# Shaping a nanobody against a DUF2911 domain-containing protein

Target, from the Bacteroidota/Chlorobiota group: MAGGHDGAEHAMHQNMPPMRANDSARPSPNAGVMQTIGTTTVMVHYSRPSAKGRTIFASSDDALVPLGKVWRTGANEATAVSFSGDVMIGGETLPAGTYGLFTIPGESEWTIIFNNVAEQWGSMGYDEAEDALRVMAAPISGGPAQEQFEISFENVTAEGGVMVLAWDDVRVPVSISVAG

Starting nanobody, numbered sequentially like the target: QVQLVESGGGLVQAGGSLRLSCAASGRTLKNYVFGWFRQAPGKEREIVGAIDLAFDDTYYADSVRGRVTISRDYAQNTVYLQMNSLKPEDTAVYYCAAGRHFYGSGKNFLKAADYWGQGTQVTVSS

Co-folded model of the target and the binder:
């Protein structure tokens, strides 16, 4: 147990989202996506729920993700995202670190929440007082229905990219900028 | 009006198993999170685990992980807590609770839960 190995391993884990349980097949499988933007690494760990013919984003009691209520942006543990350097999200500064990613869906506007507590199950541990940043994003609705929730990156350049949250017929683009 | 009723508690020897039930009456609690909690004498109520009926995902506290399983029946009116390899420290009153929008830590679930059961006693003898 060399101290150098422990130190390097701890530093790397401090800049990575929490690992997820993998000792059985989950109904919403674990997933991850890594994207470098400039010299900043963005890493997301989440789980991918399936629509299964259910109502997803709606105000009704039947909705899996009610409009106006906080969502873990996935399934199982709350979605977690890490940034290896400082970023700008929707024009607002967010320091390097690892955050829980929560959202509040809306018809014309979604609230995108980066929370200081990255390791929580569902919305069970969500505390609004721990929010590091809230930004607004406009959803794009009415496209082909996507069965499984997915987080992806589009239009990536040396200066920025777009993190896209997609499920059912809704896509939510979230702009991320970096310094050079 | 919704009522939650726990059952299945009792006396069991260490190493044994018990299956607790939480039956919901009244209206169907679609897309609710059901939490199992316990309170031992002289201790604070603590979360044991939870199931999100919308996503069928489950949570277990570290103190019980690997020894308990939460499940539901297809009618979605009953949630179960299967407890295996029981220890004397599992002795407590076990409560079922349900909340539609679960926020924060286990403390926030305790504050935000819409419904609570009256509890069922589990006693684990050595």
């Amino acid at each position: 147990m060399a101290g150098g190995h422990d130190g390097a391993e701890h530093a790397m884990h401090q800049n990575m989202p929490p690992m997820r349980a993998n000792d059985s097949a989950r109904p919403s499988p674990n997933a991850g996506v890594m994207q470098t933007i400039g010299t900043t690494t963005v890493m997301v760990h989440y789980s991918r729920p399936s629509a299964k013919g259910r109502t997803i984003f709606a105000s009704s009691d039947d909705a899996l993700v009610p409009l106006g209520k906080v969502w873990r942006t996935g399934a199982n543990e709350a979605t977690a995202v890490s940034f290896s350097g400082d970023v700008m999200i929707g024009g607002e500064t967010l320091p390097a670190g690892t955050y829980g990613l929560f959202t509040i869906p809306g018809e014309s506007e979604w609230t995108i929440i980066f929370n200081n507590v990255a390791e929580q199950w569902g919305s069970m541990g969500y505390d609004e007082a721990e929010d590091a940043l809230r930004v607004m994003a406009a959803p794009i609705s009415g496209g082909p229905a996507q069965e499984q929730f997915e987080i992806s990156f589009e239009n990536v350049t040396a200066e920025g990219g777009v993190m896209v949250l997609a499920w059912d017929d809704v896509r939510v683009p979230v702009s991320i900028s970096v310094a050079g | 009006q919704v009522q939650l009723v726990e059952s299945g508690g009792g006396l069991v020897q260490a190493g044994g198993s018990l299956r607790l039930s939480c039956a919901a009456s009244g209206r169907t609690l679609k897309n609710y999170v059901f939490g199992w909690f316990r309170q031992a004498p002289g201790k604070e109520r603590e979360i044991v685990g939870a199931i999100d009926l919308a996503f069928d995902d489950t949570y277990y506290a570290d103190s019980v992980r690997g020894r308990v399983t939460i499940s539901r029946d297809y009618a979605q009116n009953t949630v179960y807590l299967q407890m295996n390899s029981l220890k004397p420290e599992d002795t407590a009153v076990y409560y079922c609770a349900a909340g539609r929008h679960f926020y924060g830590s286990g403390k926030n679930f305790l504050k935000a839960a819409d419904y609570w059961g009256q509890g069922t006693q589990v006693t684990v003898s050595s």

All structures here are computed rather than measured, and every effect comes from comparing one predicted interface with another.

## CDR2 and the neighbouring loops

Q: The first variant combines Y59D, G104D and G106Q. The binder's Tyr59 rests against target Trp121 and Met124, while its two CDR3 glycines only graze the target. Is predicted binding stronger or weaker than for the reference, the best design so far?

A: Weaker, it seems, so the starting design remains the reference. Asp59 keeps target Trp121 but loses Met124, and binder Ala50 and Asp52 also leave Trp121. Thinner cover over these hydrophobic residues may be the cost, though the three changes cannot be separated.

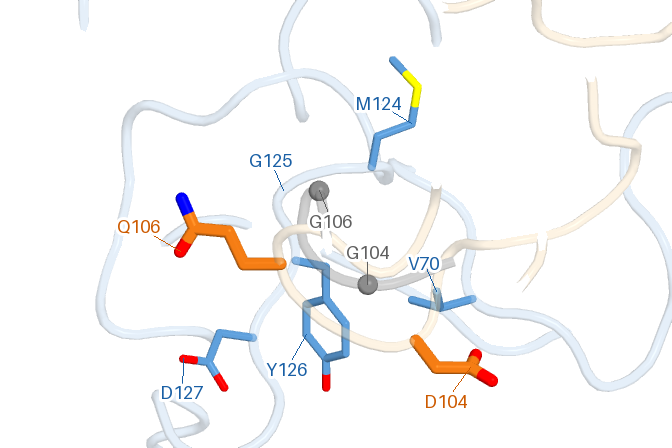
G104D and G106Q near target Val70 and Met124 to Asp127, with the old binder laid onto the new pose; old side chains are gray, new ones orange and target residues blue. Here and below, any dashes link polar atoms that lie close in one sampled model; some don't hold up in repeat predictions, and the text doesn't count them.

Q: Is F55R a predicted upgrade? The binder's Phe55, in CDR2, nestles against target Pro49, Ala75 and Trp167.

A: No, it's a large downgrade, with no reliable docking predicted. This nonpolar pocket probably suits an aromatic ring much better than a charge that must shed water to enter.

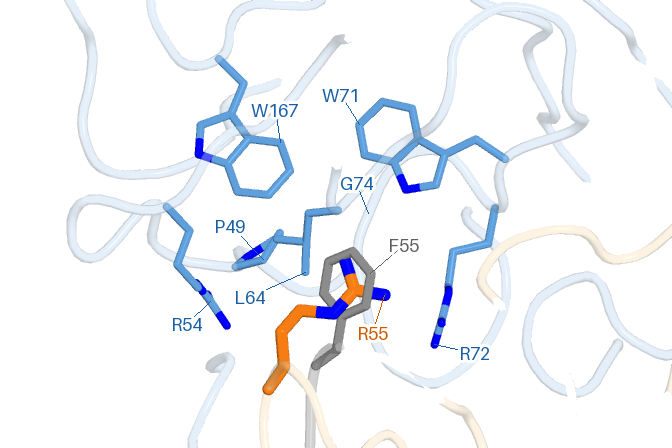
F55R among target Pro49, Leu64, Trp71, Arg72 and Trp167.

Q: The binder's Asp57 forms a salt bridge with target Arg72, hydrogen bonds to the Asn76 backbone and touches Trp121. Is D57M, together with G104I and G106I at the lightly engaged glycines, expected to improve, impair or maintain binding?

A: It likely impairs binding. Met57 keeps only a contact with target Asn76, and binder Thr58 loses its backbone hydrogen bond to Trp121. Ile104 reaches that tryptophan, but plausibly cannot make up for the missing polar network.

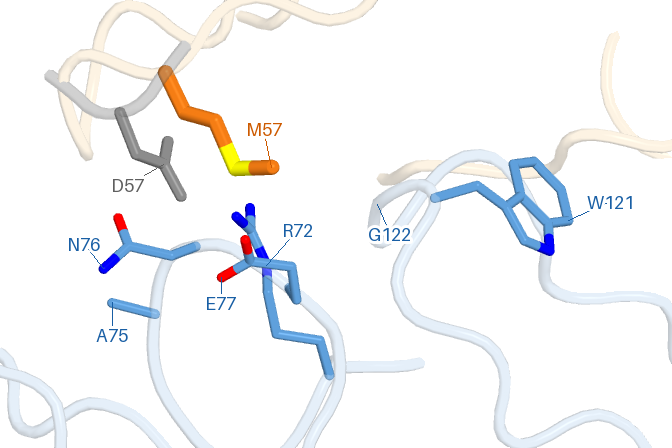
D57M beside target Arg72, Asn76 and Trp121.

Q: Is the K30P, F55D variant predicted to bind more tightly than the reference? Binder Lys30, in CDR1, skims target Asp61 and Asp62, and Phe55 fills the pocket by Pro49 and Trp167.

A: No, far less tightly, and its placement becomes uncertain. Proline may disturb CDR1, but a charge replacing Phe55 is the likelier cause, since arginine there did similar damage alone.

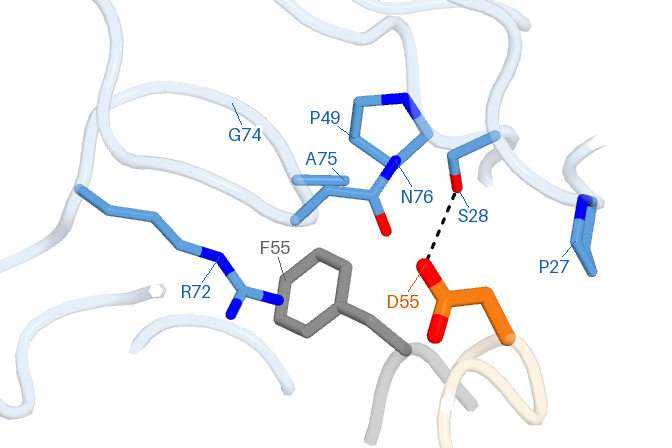
F55D near target Pro49, Arg72, Ala75 and Asn76.

Q: The binder's Ala54 makes a backbone hydrogen bond to target Arg54, its Tyr59 covers Trp121 and Met124, and its Arg100 touches Asp61. Do A54D, Y59R and R100E give a stronger predicted binder, a weaker one or no change?

A: A weaker binder, in a shifted pose. Arg59 reaches target Glu77 and Gln120 but leaves Met124, Glu100 finds no lasting partner, and binder Asn31 loses its hydrogen bonds. Repulsion between Glu100 and the target's acidic Asp61 loop could contribute.

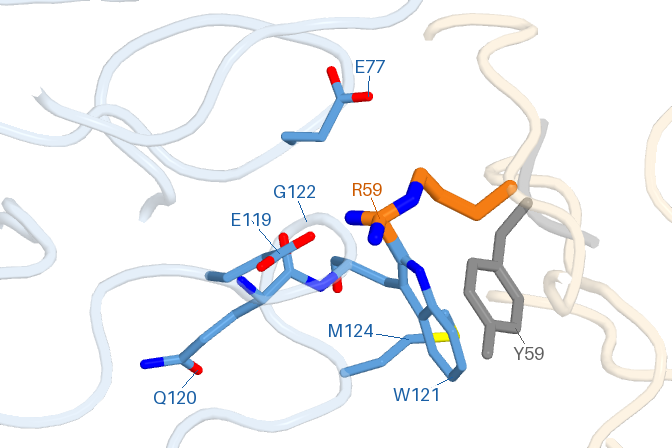
Y59R with target Glu77, Gln120, Trp121 and Met124.

Q: After A54E and Y103E, is modelled binding stronger or weaker? Binder Ala54 bonds to target Arg54 through its backbone, and Tyr103, in CDR3, leans on target Val70.

A: Much weaker, it seems, with no dependable pose. Glutamate may crowd position 54, be a poor partner for the target's valine, or both.

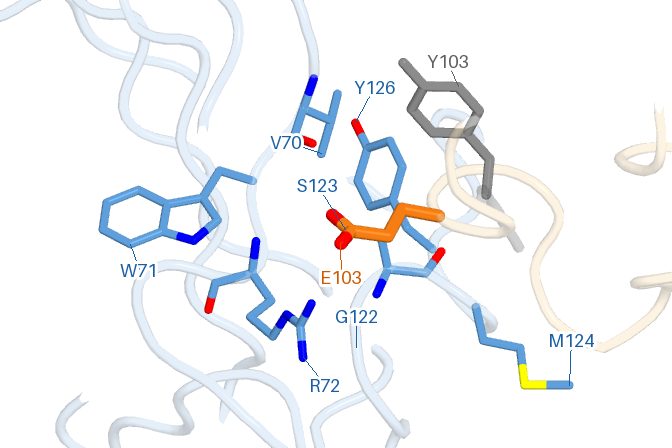
Y103E near target Val70, Trp71 and Met124, with the variant laid onto the earlier design's pose.

Q: Is A54G alone a predicted upgrade? It removes the methyl group from the binder residue whose backbone bonds to target Arg54.

A: Yes, it's an upgrade, and becomes the reference. The hydrogen bond survives, and neighbouring Phe55 gains contacts with target Leu64 and Trp71. Glycine's small size and flexibility probably let the ring settle further into its pocket.

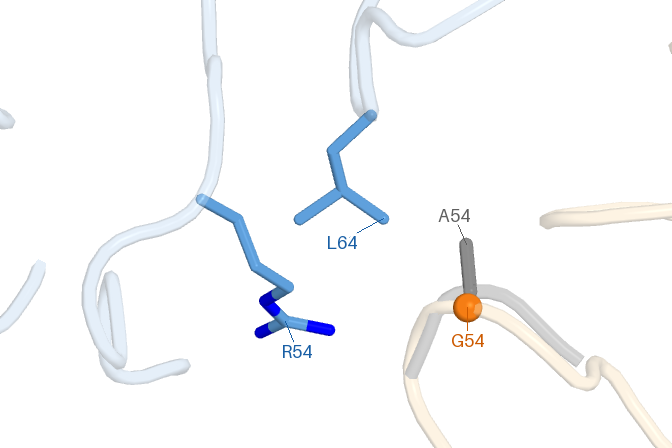
A54G beside target Arg54 and Leu64.

## Around the target's Asp61 to Leu64 loop

Q: The binder's Asn31, in CDR1, hydrogen bonds to the backbone of target Asp62 and Ala63 and touches Leu64. Should we expect N31D to improve, impair or maintain binding?

A: It likely impairs it. Asp31 holds no stable contact, and binder Arg100 loses a hydrogen bond to target Ala63. Aspartate has a similar shape but lacks the amide's hydrogen bond donor, and its charge is probably unwelcome beside an acidic loop.

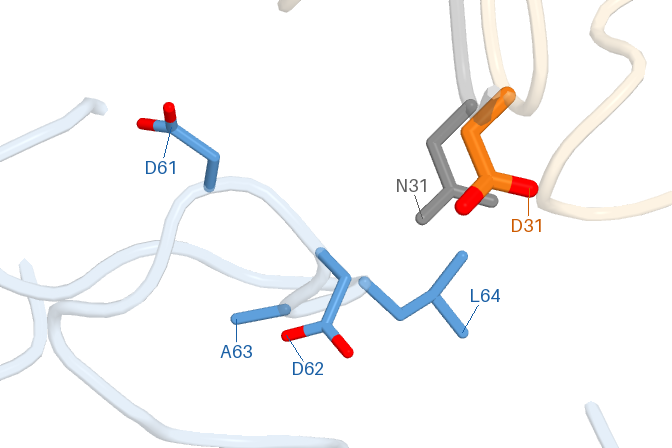
N31D facing target Asp61, Asp62, Ala63 and Leu64.

Q: Is the G54D variant predicted to bind more tightly? The binder's Gly54 offers only its backbone to target Arg54.

A: No, less tightly. Asp54 keeps that bond and touches target Leu64, but forms no salt bridge with the arginine. Despite some gains elsewhere, binder Phe55 loses target Trp71, again suggesting that a side chain at 54 hinders the ring's fit.

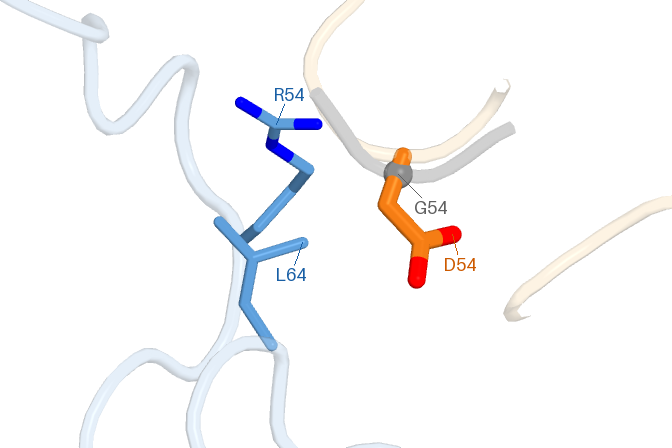
G54D next to target Arg54 and Leu64.

## The Trp121 to Glu128 face

Q: In the reference, binder Asp56 touches target Pro27 and Tyr59 lies against Trp121. Is the D56S, Y59F variant predicted to be stronger, weaker or unchanged?

A: Essentially unchanged, and the reference stays. Ser56 only brushes target Pro27, while Phe59 contacts both Trp121 and Met124. Unless the two effects cancel, the tyrosine's hydroxyl and the charge at 56 both look dispensable.

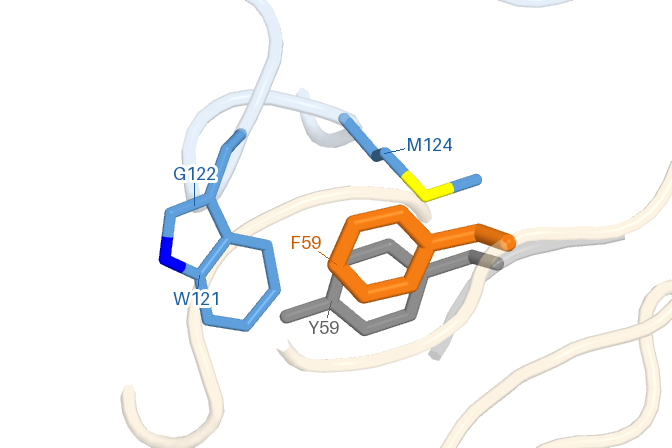
Y59F with target Trp121, Gly122 and Met124.

Q: After S105R, is predicted binding stronger or weaker? Binder Ser105, in CDR3, has only glancing contact with target Met124 and Gly125.

A: Apparently neither, so the change is not kept. Arg105 finds no regular partner and probably points into solvent.

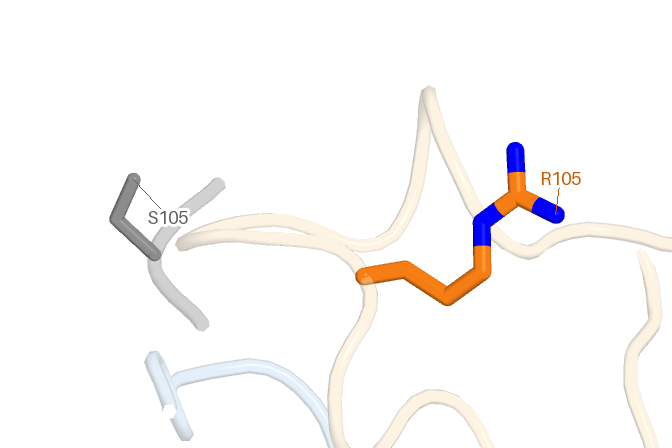
S105R with the old binder laid onto the new pose, and no target residue close enough to draw.

Q: Are Y103V, K107G and F109W together a predicted upgrade? In CDR3, Tyr103 touches target Val70, Lys107 has no consistent partner, and Phe109 sits against target Met124.

A: Yes, and all three enter the reference. Val103 retains target Val70, Gly107 comes near Gly125 to Asp127, and Trp109 covers Gly125 as well as Met124. A broader ring and a more pliable loop may fit this face better, but no single change can take the credit.

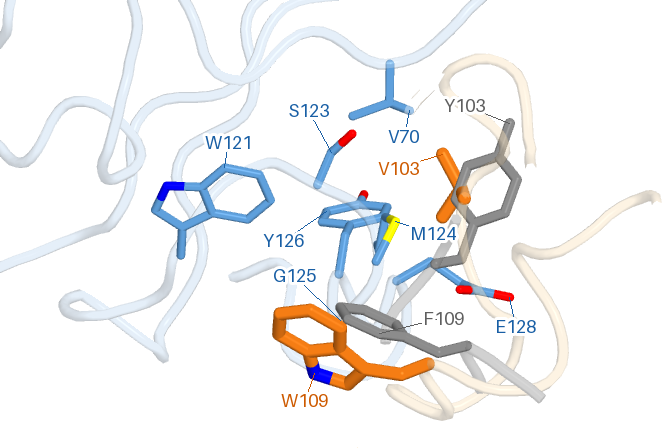
Y103V and F109W near target Val70, Trp121, Met124 and Gly125.

Q: Binder Phe102 grazes target Ser123 and Met124, and Gly104 now shares a backbone hydrogen bond with Met124. Are F102L and G104F expected to improve, impair or maintain binding?

A: They likely impair it. That bond disappears, Leu102 makes no sustained contact, and the pose shifts, taking binder Ala50, Asp52 and Asp57 off target Trp121. Bulk at 104 may be levering the surfaces apart.

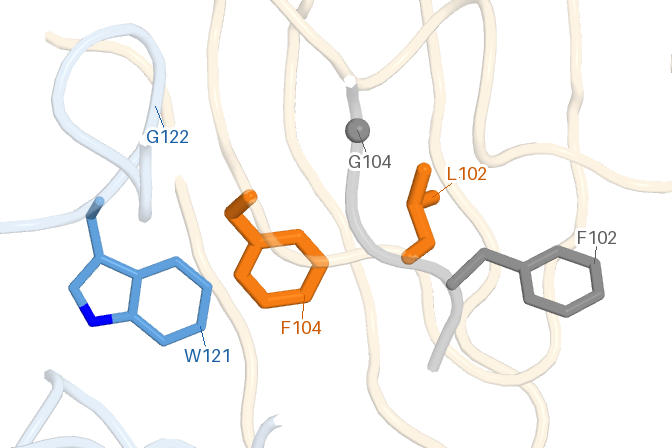
G104F and F102L near target Trp121 and Gly122, with the old binder laid onto the new pose.

Q: Is the G99L, F102A variant predicted to bind more tightly? Binder Gly99 has no steady partner, and Phe102 only skirts target Ser123 and Met124.

A: Yes, more tightly, and both changes are carried forward. Leu99 meets target Met124, binder Arg100 gains Pro66, and the backbone bond from Gly104 moves from Met124 to Glu128. Leucine plausibly adds hydrophobic cover while alanine gives the loop room to resettle.

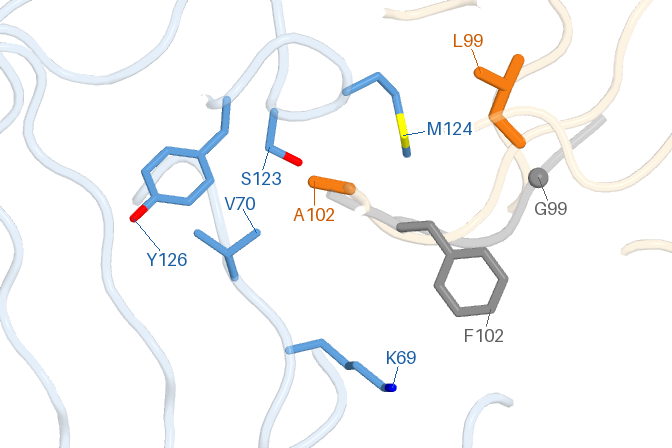
F102A and G99L with target Lys69, Val70, Ser123, Met124 and Tyr126.

Q: Binder Ser105 now lies just within reach of target Asp127. Does S105E make a stronger predicted binder, a weaker one or no change?

A: A weaker binder. Glu105 makes no lasting contact, and binder Asn31 loses its bond to target Ala63. Contacts explain little here, but since arginine was tolerated earlier, repulsion from target Asp127 and Glu128 is a reasonable guess.

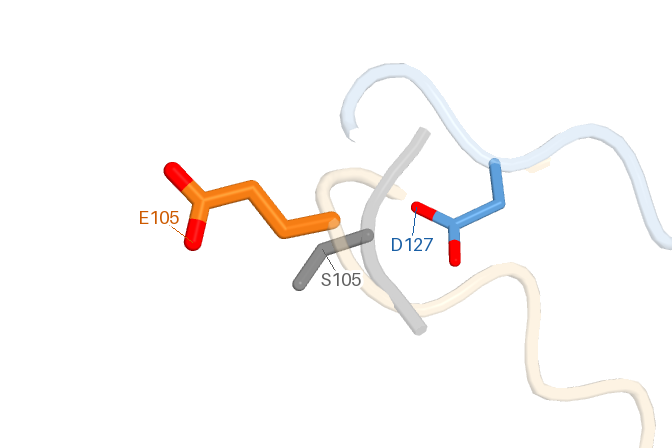
S105E near target Asp127.

Q: After D57T, A102F and W109G, is modelled binding stronger or weaker? Binder Asp57 pairs with target Arg72 and Asn76, Ala102 lightly meets Val70 and Ser123, and Trp109 spans Trp121 and Met124.

A: Much weaker, it seems, and the pose moves. Thr57 loses the salt bridge, Gly109 hardly reaches target Met124, and the backbone bonds from binder Thr58 and Gly104 vanish. Phe102 engages target Ser123, but that probably cannot offset removing both a polar and a hydrophobic anchor.

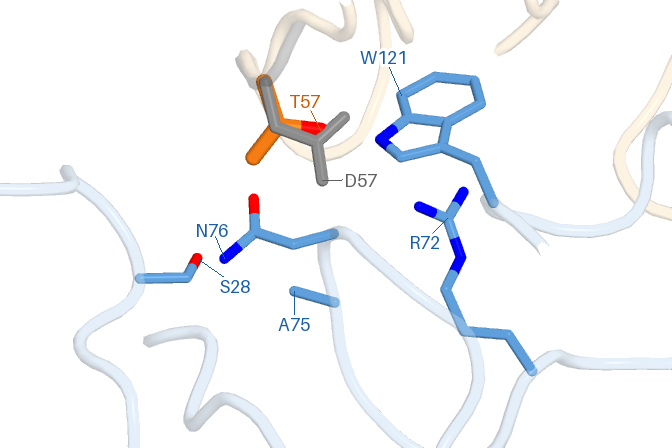
D57T among target Ser28, Arg72, Asn76 and Trp121.

## What this target wants

The best design carries A54G, G99L, F102A, Y103V, K107G and F109W. It is predicted to bind far better than the start, with a confidently modelled interface.

Final sequence: QVQLVESGGGLVQAGGSLRLSCAASGRTLKNYVFGWFRQAPGKEREIVGAIDLGFDDTYYADSVRGRVTISRDYAQNTVYLQMNSLKPEDTAVYYCAALRHAVGSGGNWLKAADYWGQGTQVTVSS

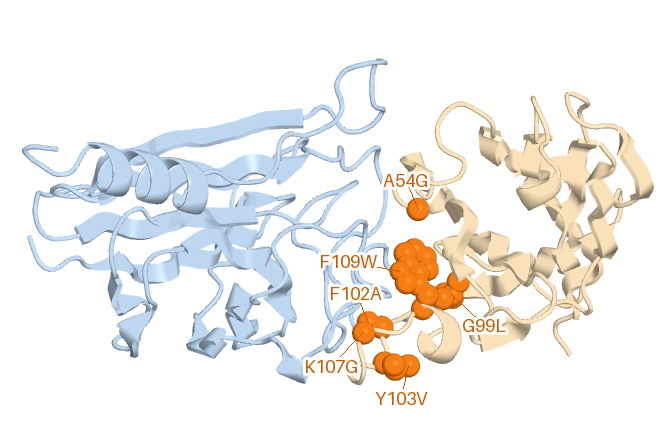
The whole final complex, with the target pale blue, the binder pale orange and the side chains that differ from the start as orange spheres.

In CDR2, the predictions favor an aromatic ring at binder position 55, in the pocket lined by target Pro49, Leu64, Trp71 and Trp167, with glycine beside it at 54. They also favor keeping Asp52 and Asp57 paired with target Arg72, although Asp52 was never varied and Asp57 only alongside other changes.

Target Trp121 and Met124 appear to want hydrophobic cover, supplied by binder Tyr59 (phenylalanine also seems to serve), Leu99 and Trp109. Small residues at 102, 103 and 107 accompany the predicted gains, and Gly104 bonds to the target through its backbone. Every variant replacing that glycine fared worse, though each carried other changes.

The target's Asp61 to Ala63 loop is best met by hydrogen bond donors, here binder Asn31, Arg100 and His101. The predictions argue against a charge at 55, against acids at 31, 54 and 105, and more tentatively against acids at 59, 100 and 103.